A helical minibinder on the DUF3240 domain-containing protein from Microlunatus

The binder covered a largely helical face of the DUF3240 domain-containing protein from Microlunatus, where leucine and aromatic side chains lay among several arginines. All structures and binding outcomes described here came from computation, and none from measurement.

Target sequence: MSTAVTFTFVGPAAFARLLALRLTEEGLAPRYEPPAELRDDAGSLAMVQVAFTVGTNASAVGGVVEVVRNLATRYHGRFEIDDVQVQLGGPSGRRVP

Starting binder sequence: SEKKRVFRRMWRIMRRYLSEKMVRRIFALAYEELRKREDWTAEDVVWILMQVVQAEVSGEEEKEDSILKEFDKIFDEVQ

Predicted complex (target, then binder):
Amino acid sequence: MSTAVTFTFVGPAAFARLLALRLTEEGLAPRYEPPAELRDDAGSLAMVQVAFTVGTNASAVGGVVEVVRNLATRYHGRFEIDDVQVQLGGPSGRRVP
Amino acid sequence: SEKKRVFRRMWRIMRRYLSEKMVRRIFALAYEELRKREDWTAEDVVWILMQVVQAEVSGEEEKEDSILKEFDKIFDEVQ
């Protein structure tokens, strides 16, 4: 069973891809639903919330969390990374709010 | 100025991958976004151009990724 780190990107739609590129540069494989629209109806740059999942394993998960938190610090004020959580695989990995 | 040096550097990067017509369009669109701000910095220039490139260069993923990685390096320098 695999472990995952999950979090929410909040910010300009175009920067979700930048975050994915930065995670990939760290050797990670982020998964997310790319925003459909980069501009809103008024032509302004769209603001979105996008869920990210980074697959990992139990031994590497702490390193992944640290990378994500370092990126959150780097981009503070431009976009936000919220709700960083560790999702454990298998029967015991599910969490109920 | 730092803003003009940043513009020139980003222009040169984009021209390695994109036609002059496309680069002029990207800069024109970015300038329209920057004019909406009361004050803007070199960092804002980089941030806006990264967004405009992604909106305008869809379908050329390798070129887009190369440009964005180069722009992100400039972002690190202007922070």

At the start, the binder's third helix lay against target A14, F15, L18, L45 and R78, while its fourth helix ran past target R17, L21, R22, R74 and Y75. Each round altered the template, meaning the best design so far, and was judged against it.

In the first round, the K69->L/F75->Y variant was predicted to bind more strongly than the starting design. Both positions lay in the binder's fourth helix. K69 had grazed target L21 and E25, and the leucine grazed only L21. Binder Y75 packed against target Y75, as the phenylalanine had. These similar contacts did not reveal which mutation helped, and both were carried into the new template.

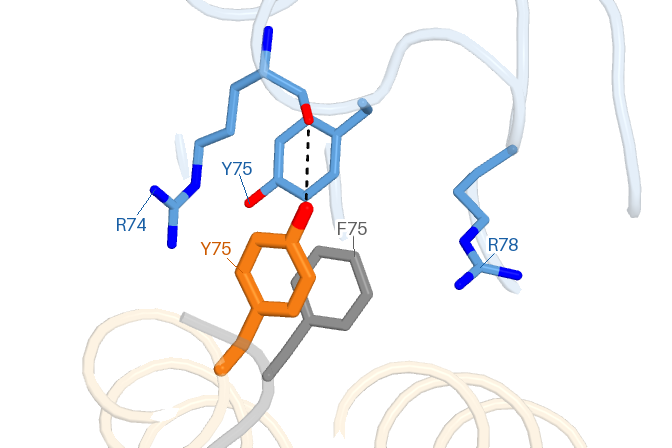
Binder F75->Y near target R74, Y75 and R78, with the old side chain in gray, the new one in orange and target residues in blue. The close-ups each come from a single predicted structure, whose polar contacts are dashed; some don't hold up in repeat predictions, and the text doesn't count them.

For the E64->W variant, the predicted affinity held about steady. Binder E64, in the fourth helix, had packed against target R17 and formed a salt bridge with it. The tryptophan found no lasting partner, although binder L69 picked up a contact with target E25. The salt bridge therefore appeared dispensable. The template stayed as it was.

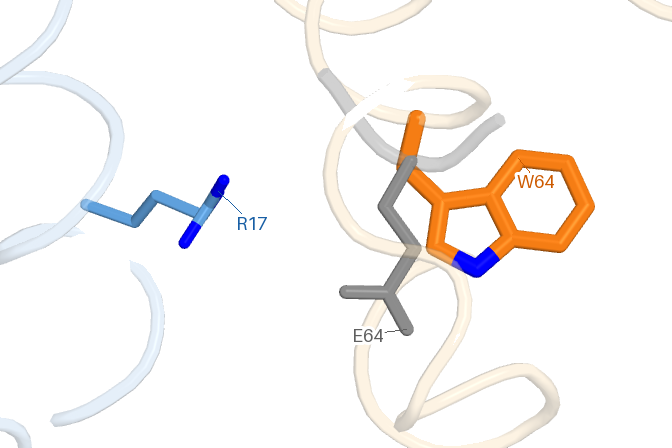
Binder E64->W beside target R17.

Compared with the template, the binder carrying Y75->K showed a loss of predicted affinity. Its tyrosine had rested against target Y75, whereas the lysine variant could not be placed reliably on the target. Giving up an aromatic ring and bringing a positive charge near target R74 could both have contributed.

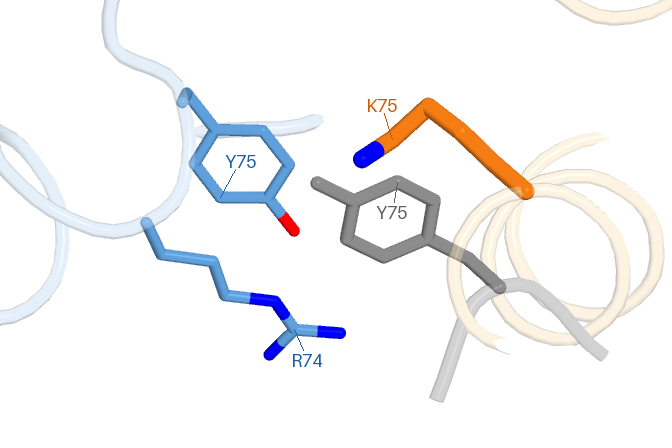
Binder Y75->K with target R74 and Y75.

Introduced together, the M50->Y/Y75->Q mutations loosened predicted binding. Binder M50, in the third helix, had packed against target F15 and L18, and binder Y75 against target Y75. The variant's position on the target was uncertain. A rigid ring may have fitted poorly in the methionine's place, or the ring at binder position 75 may again have been missed.

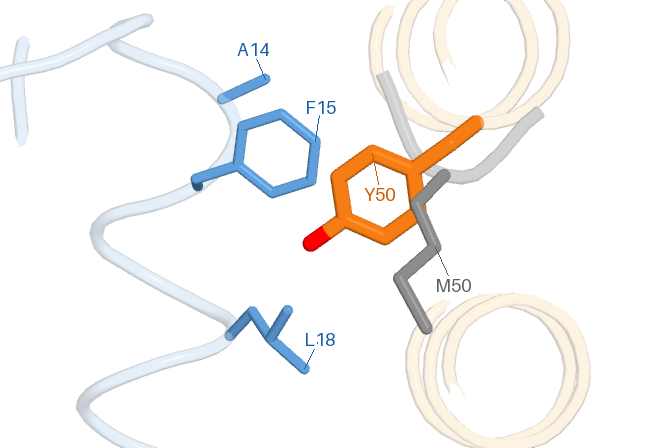
Binder M50->Y near target A14, F15 and L18.

The L68->D variant was predicted to bind far less strongly. Binder L68, midway along the fourth helix, had packed against target L21, and with aspartate there no dependable complex emerged. A carboxylate is costly to strip of water, which probably made it a poor replacement against a leucine, even with target R17 nearby.

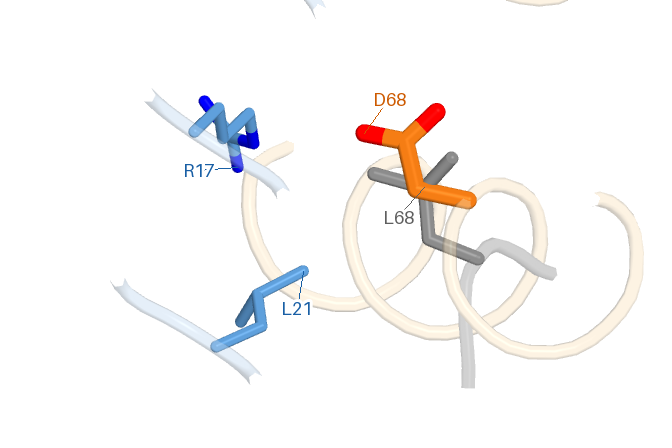
Binder L68->D with target R17 and L21.

For the D76->N variant, binding was predicted to deteriorate. Binder D76, near the end of the fourth helix, had formed a salt bridge with target R74, and the asparagine retained a hydrogen bond to it. Because the two side chains are almost the same shape, the loss pointed to the negative charge. None of these weaker variants was kept.

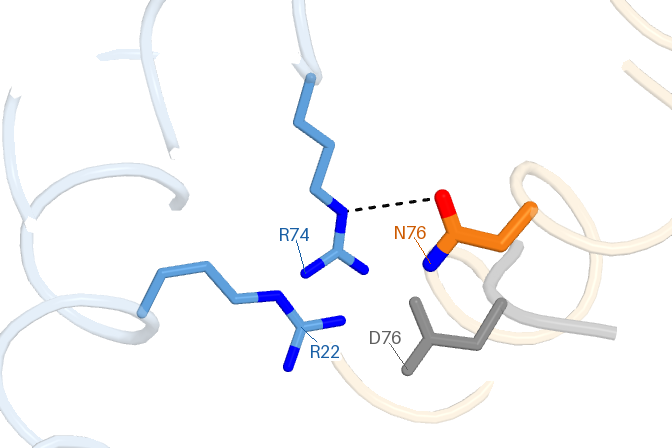
Binder D76->N near target R22 and R74.

For the E64->R variant, the predicted affinity improved greatly. The binder's salt bridge from position 64 to target R17 gave way to two positive charges close together, which did not explain the gain. Elsewhere, binder M50 came to pack against target Y75, and binder Q79 packed against target R74 and hydrogen bonded to its backbone. Binder Q54 lost its hydrogen bond to the backbone of target A14, and binder E61 its packing against R17. The benefit may have come from this redistribution of contacts, since merely removing the acid with tryptophan had changed little. R64 entered the template.

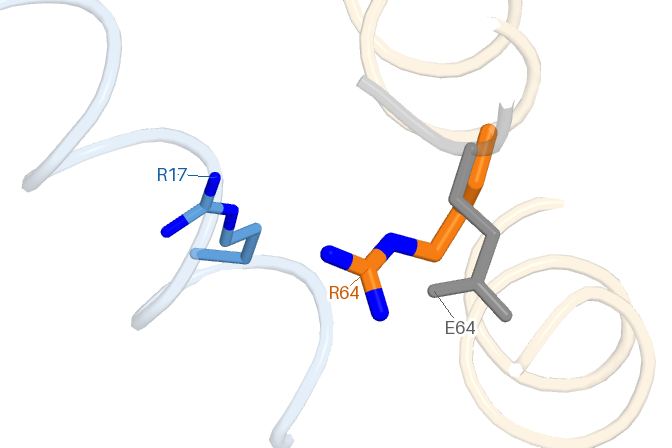
Binder E64->R beside target R17.

Compared with this new template, the binder carrying D65->N showed a large loss of predicted affinity. Binder D65, in the fourth helix, had formed a salt bridge with target R17 while packing against L21. Asparagine preserved only the packing. The binder shifted, and its M50 lost contact with target Y75 and its L68 with target R17. Unlike the neighboring acid at position 64, this one seemed to hold the helix in place.

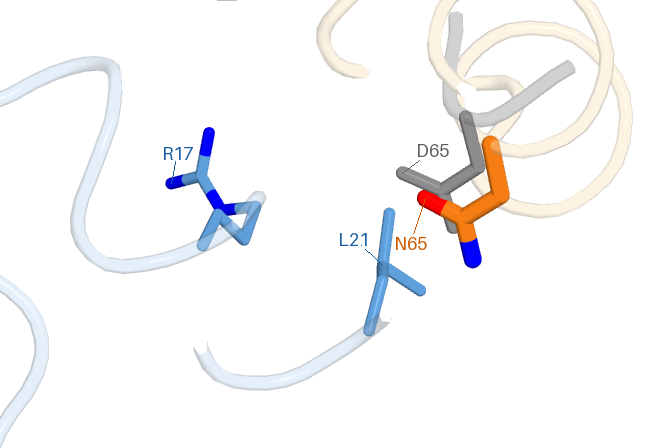
Binder D65->N with target R17 and L21.

The paired E43->S/L69->D mutations greatly loosened predicted binding. Binder E43, in the third helix, had only brushed target H76 and R78, whereas binder L69 by then packed against target L21. No trustworthy arrangement was found for the variant. An acid facing L21 and close to target E25 was the likelier cause, although the serine was not tested alone.

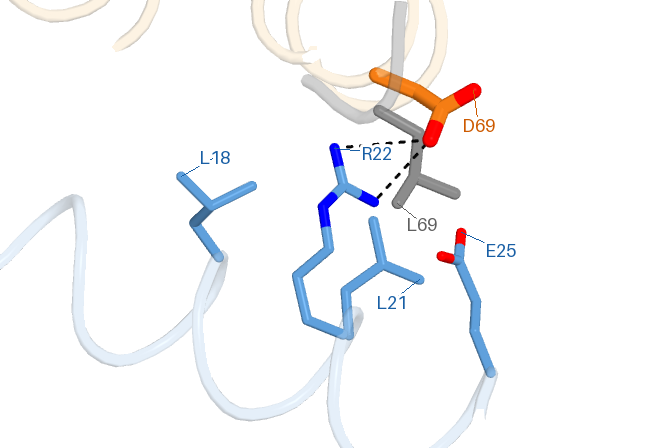
Binder L69->D near target L18, L21, R22 and E25.

The M50->L/D72->K variant was predicted to bind much less strongly, and its placement was unreliable. Binder M50 had packed against target F15 and Y75. Binder D72, in the fourth helix, had formed salt bridges with target R22 and R74, hydrogen bonded to target Y75 and packed against L18. A lysine between those arginines would turn attraction into repulsion, plausibly a greater disturbance than the leucine, but the two effects could not be separated.

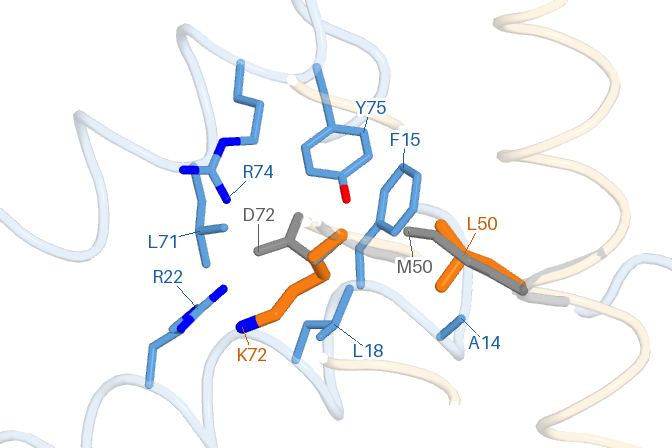
Binder M50->L/D72->K laid onto the template's pose, with target F15, L18, R22, R74 and Y75.

For the D65->R variant, binding was predicted to deteriorate sharply. Like asparagine, arginine still packed against target L21 but lacked the salt bridge to R17. Binder M50 again parted from target Y75, and binder L68 from target R17. New contacts, including a salt bridge from binder E33 to target R39, evidently did not compensate. A charge reversal that was favorable at binder position 64 thus did not transfer to the next residue.

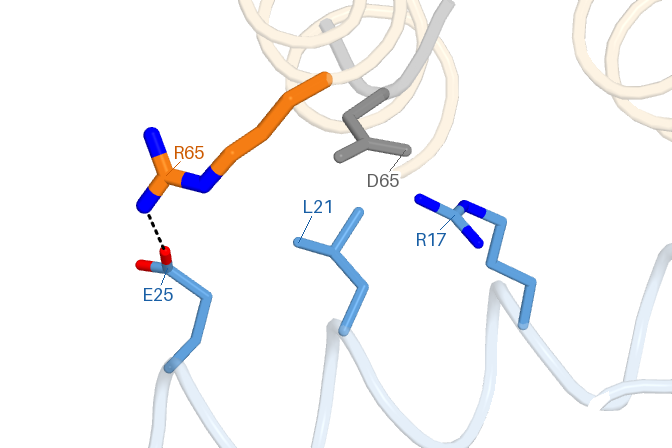
Binder D65->R with target R17, L21 and E25.

For the R64->I/L68->F variant, the predicted affinity declined. The isoleucine packed against target R17, removing the close pair of like charges, and the phenylalanine reached target L18 and L21 as well as the R17 that leucine had touched. However, the contacts of binder M50 with target Y75 and of binder Q79 with target R74, which had arrived with R64, disappeared. Richer local packing may have come at the expense of the fit farther away.

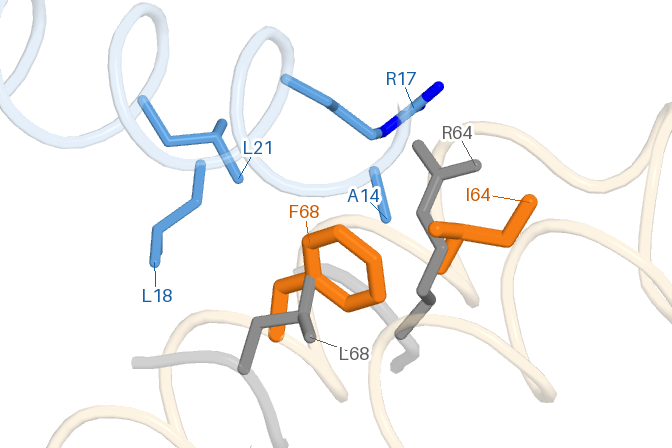
Binder R64->I/L68->F near target A14, R17, L18 and L21.

Compared with the template, the binder carrying D44->F/D65->L showed a large loss of predicted affinity and no well-defined binding position. Binder D44, in the third helix, had formed a salt bridge with target R78, and binder D65 one with R17. Hydrophobic side chains could supply neither. Since losing D65 alone had already been very costly, the round said little about D44.

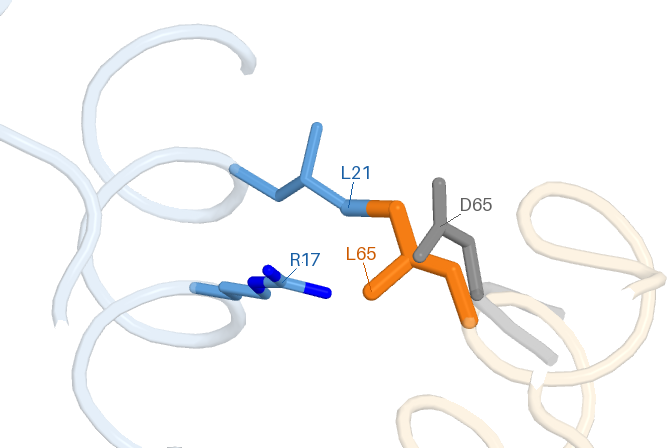
Binder D65->L with target R17 and L21.

Together, the Q54->N/D65->G mutations greatly loosened predicted binding and left the arrangement of the complex in doubt. Binder Q54, in the third helix, had packed against target A13 and A14, which the shorter asparagine might reach less easily. Glycine at binder position 65 offered nothing to target R17 or L21 and tends to destabilize helices, so it could have accounted for the loss by itself.

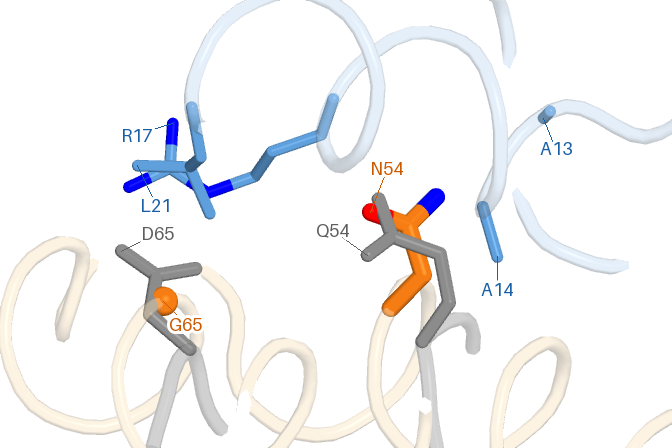
Binder Q54->N/D65->G near target A13, A14, R17 and L21.

The L69->Q/Y75->W variant was predicted to bind far less strongly, again without a reliable placement. Binder L69 had packed against target L21, and binder Y75 against target R74 and Y75. Glutamine made the first site polar, and tryptophan may have been too bulky for the second. Keeping an aromatic ring at position 75 was not enough to protect this combination.

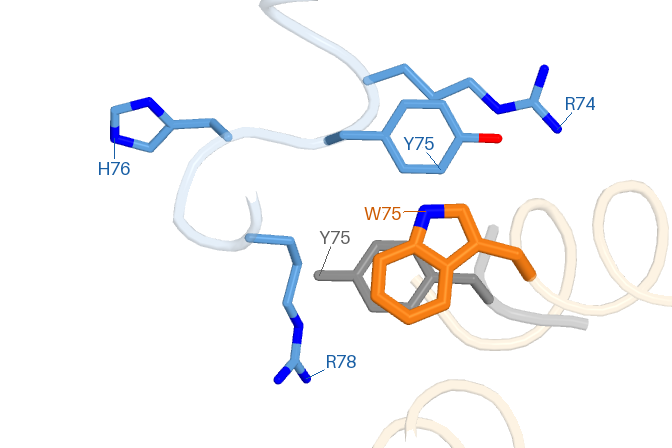
Binder Y75->W with target R74, Y75, H76 and R78.

For the W47->Q variant, binding was predicted to deteriorate markedly. Binder W47, in the third helix, had packed against target P12, F15 and R78, whereas glutamine made no persistent contact. The binder moved, losing the salt bridge from its D44 to target R78 and the packing of its M50 against target F15 and Y75. The broad ring had apparently anchored this part of the interface. Through all these losses, the template remained the design that had acquired R64.

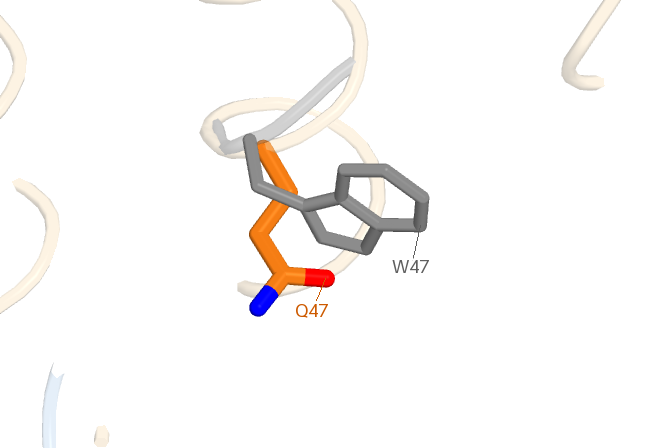
Binder W47->Q with the old binder laid onto the variant's pose and no target residue near enough to be drawn.

For the Q54->H variant, the predicted affinity improved. Histidine kept the binder's packing against target A13 and A14 and added packing against R17. A flat imidazole ring can lie along an arginine side chain, which may explain the gain. H54 was carried forward.

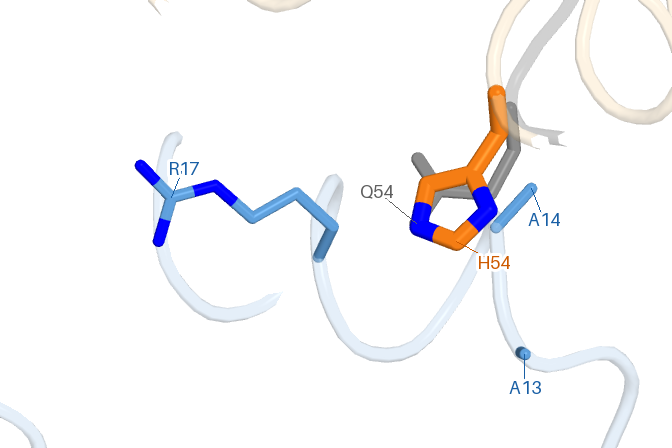
Binder Q54->H with target A13, A14 and R17.

Compared with the updated template, the binder carrying M50->I showed essentially no change in predicted affinity. Its methionine had packed against target F15 and L18, and isoleucine kept only the F15 contact. Binder Y75 gained a contact with target R78, while binder L68 lost one with R17. Position 50 seemed to tolerate another aliphatic side chain, but methionine was retained.

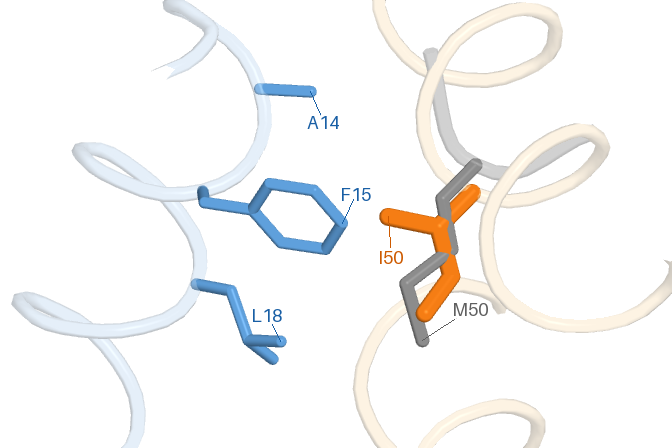
Binder M50->I near target A14, F15 and L18.

Introduced into the template, the W47->Y/D76->E mutations tightened predicted binding. Binder Y47 packed against target F15 and R78, as tryptophan had, and also against P12, which tryptophan did not reach in this template. Binder E76 preserved both the packing and the salt bridge with target R74. Each mutation kept the feature lost in an earlier, weaker variant, a ring in one case and a charge in the other. Neither could be credited alone, and both were kept.

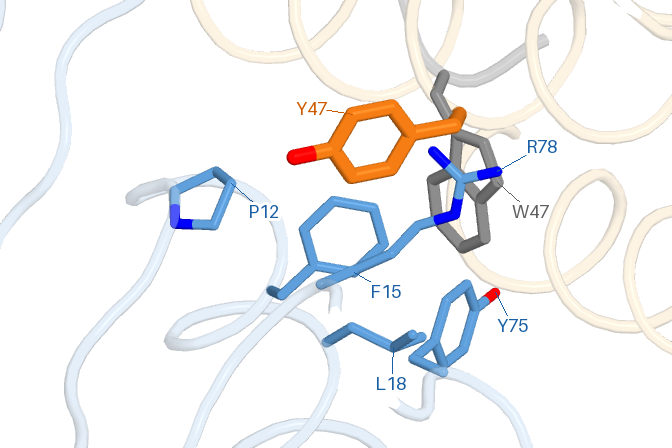
Binder W47->Y with target P12, F15, L18, Y75 and R78.

This variant was the best design overall, with a confidently modelled interface and predicted binding far stronger than at the start. It differed from the starting binder by W47->Y/Q54->H/E64->R/K69->L/F75->Y/D76->E.

Final binder sequence: SEKKRVFRRMWRIMRRYLSEKMVRRIFALAYEELRKREDWTAEDVVYILMQVVHAEVSGEEEKRDSILLEFDKIYEEVQ

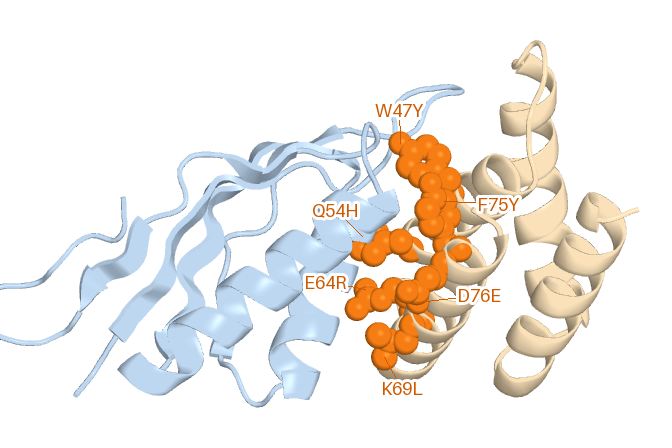
The whole final complex, with the target in pale blue, the binder in pale orange and side chains that differ from the start as orange spheres.

The predictions favored a binder that met the target's arginines with acids at particular sites. The evidence was clearest for aspartate at binder position 65, facing target R17, and an acid at 76, facing R74. Binder D72, between target R22 and R74, and binder D44, against R78, also formed salt bridges but were changed only in pairs. Binder position 64 was the exception, where arginine was favored despite the like charge of target R17.

Among these charges, the predictions favored an aromatic ring at binder position 47 against target P12, F15 and R78, histidine at 54 against A13, A14 and R17, and tyrosine at 75 against target R74 and Y75. Methionine or isoleucine suited binder position 50 over target F15, and the best design kept leucines at 68 and 69 along target R17 and L21. The changes to avoid were removing the charge at binder position 65 or 76, putting an acid at 68, and replacing the ring at 47 with glutamine or that at 75 with lysine.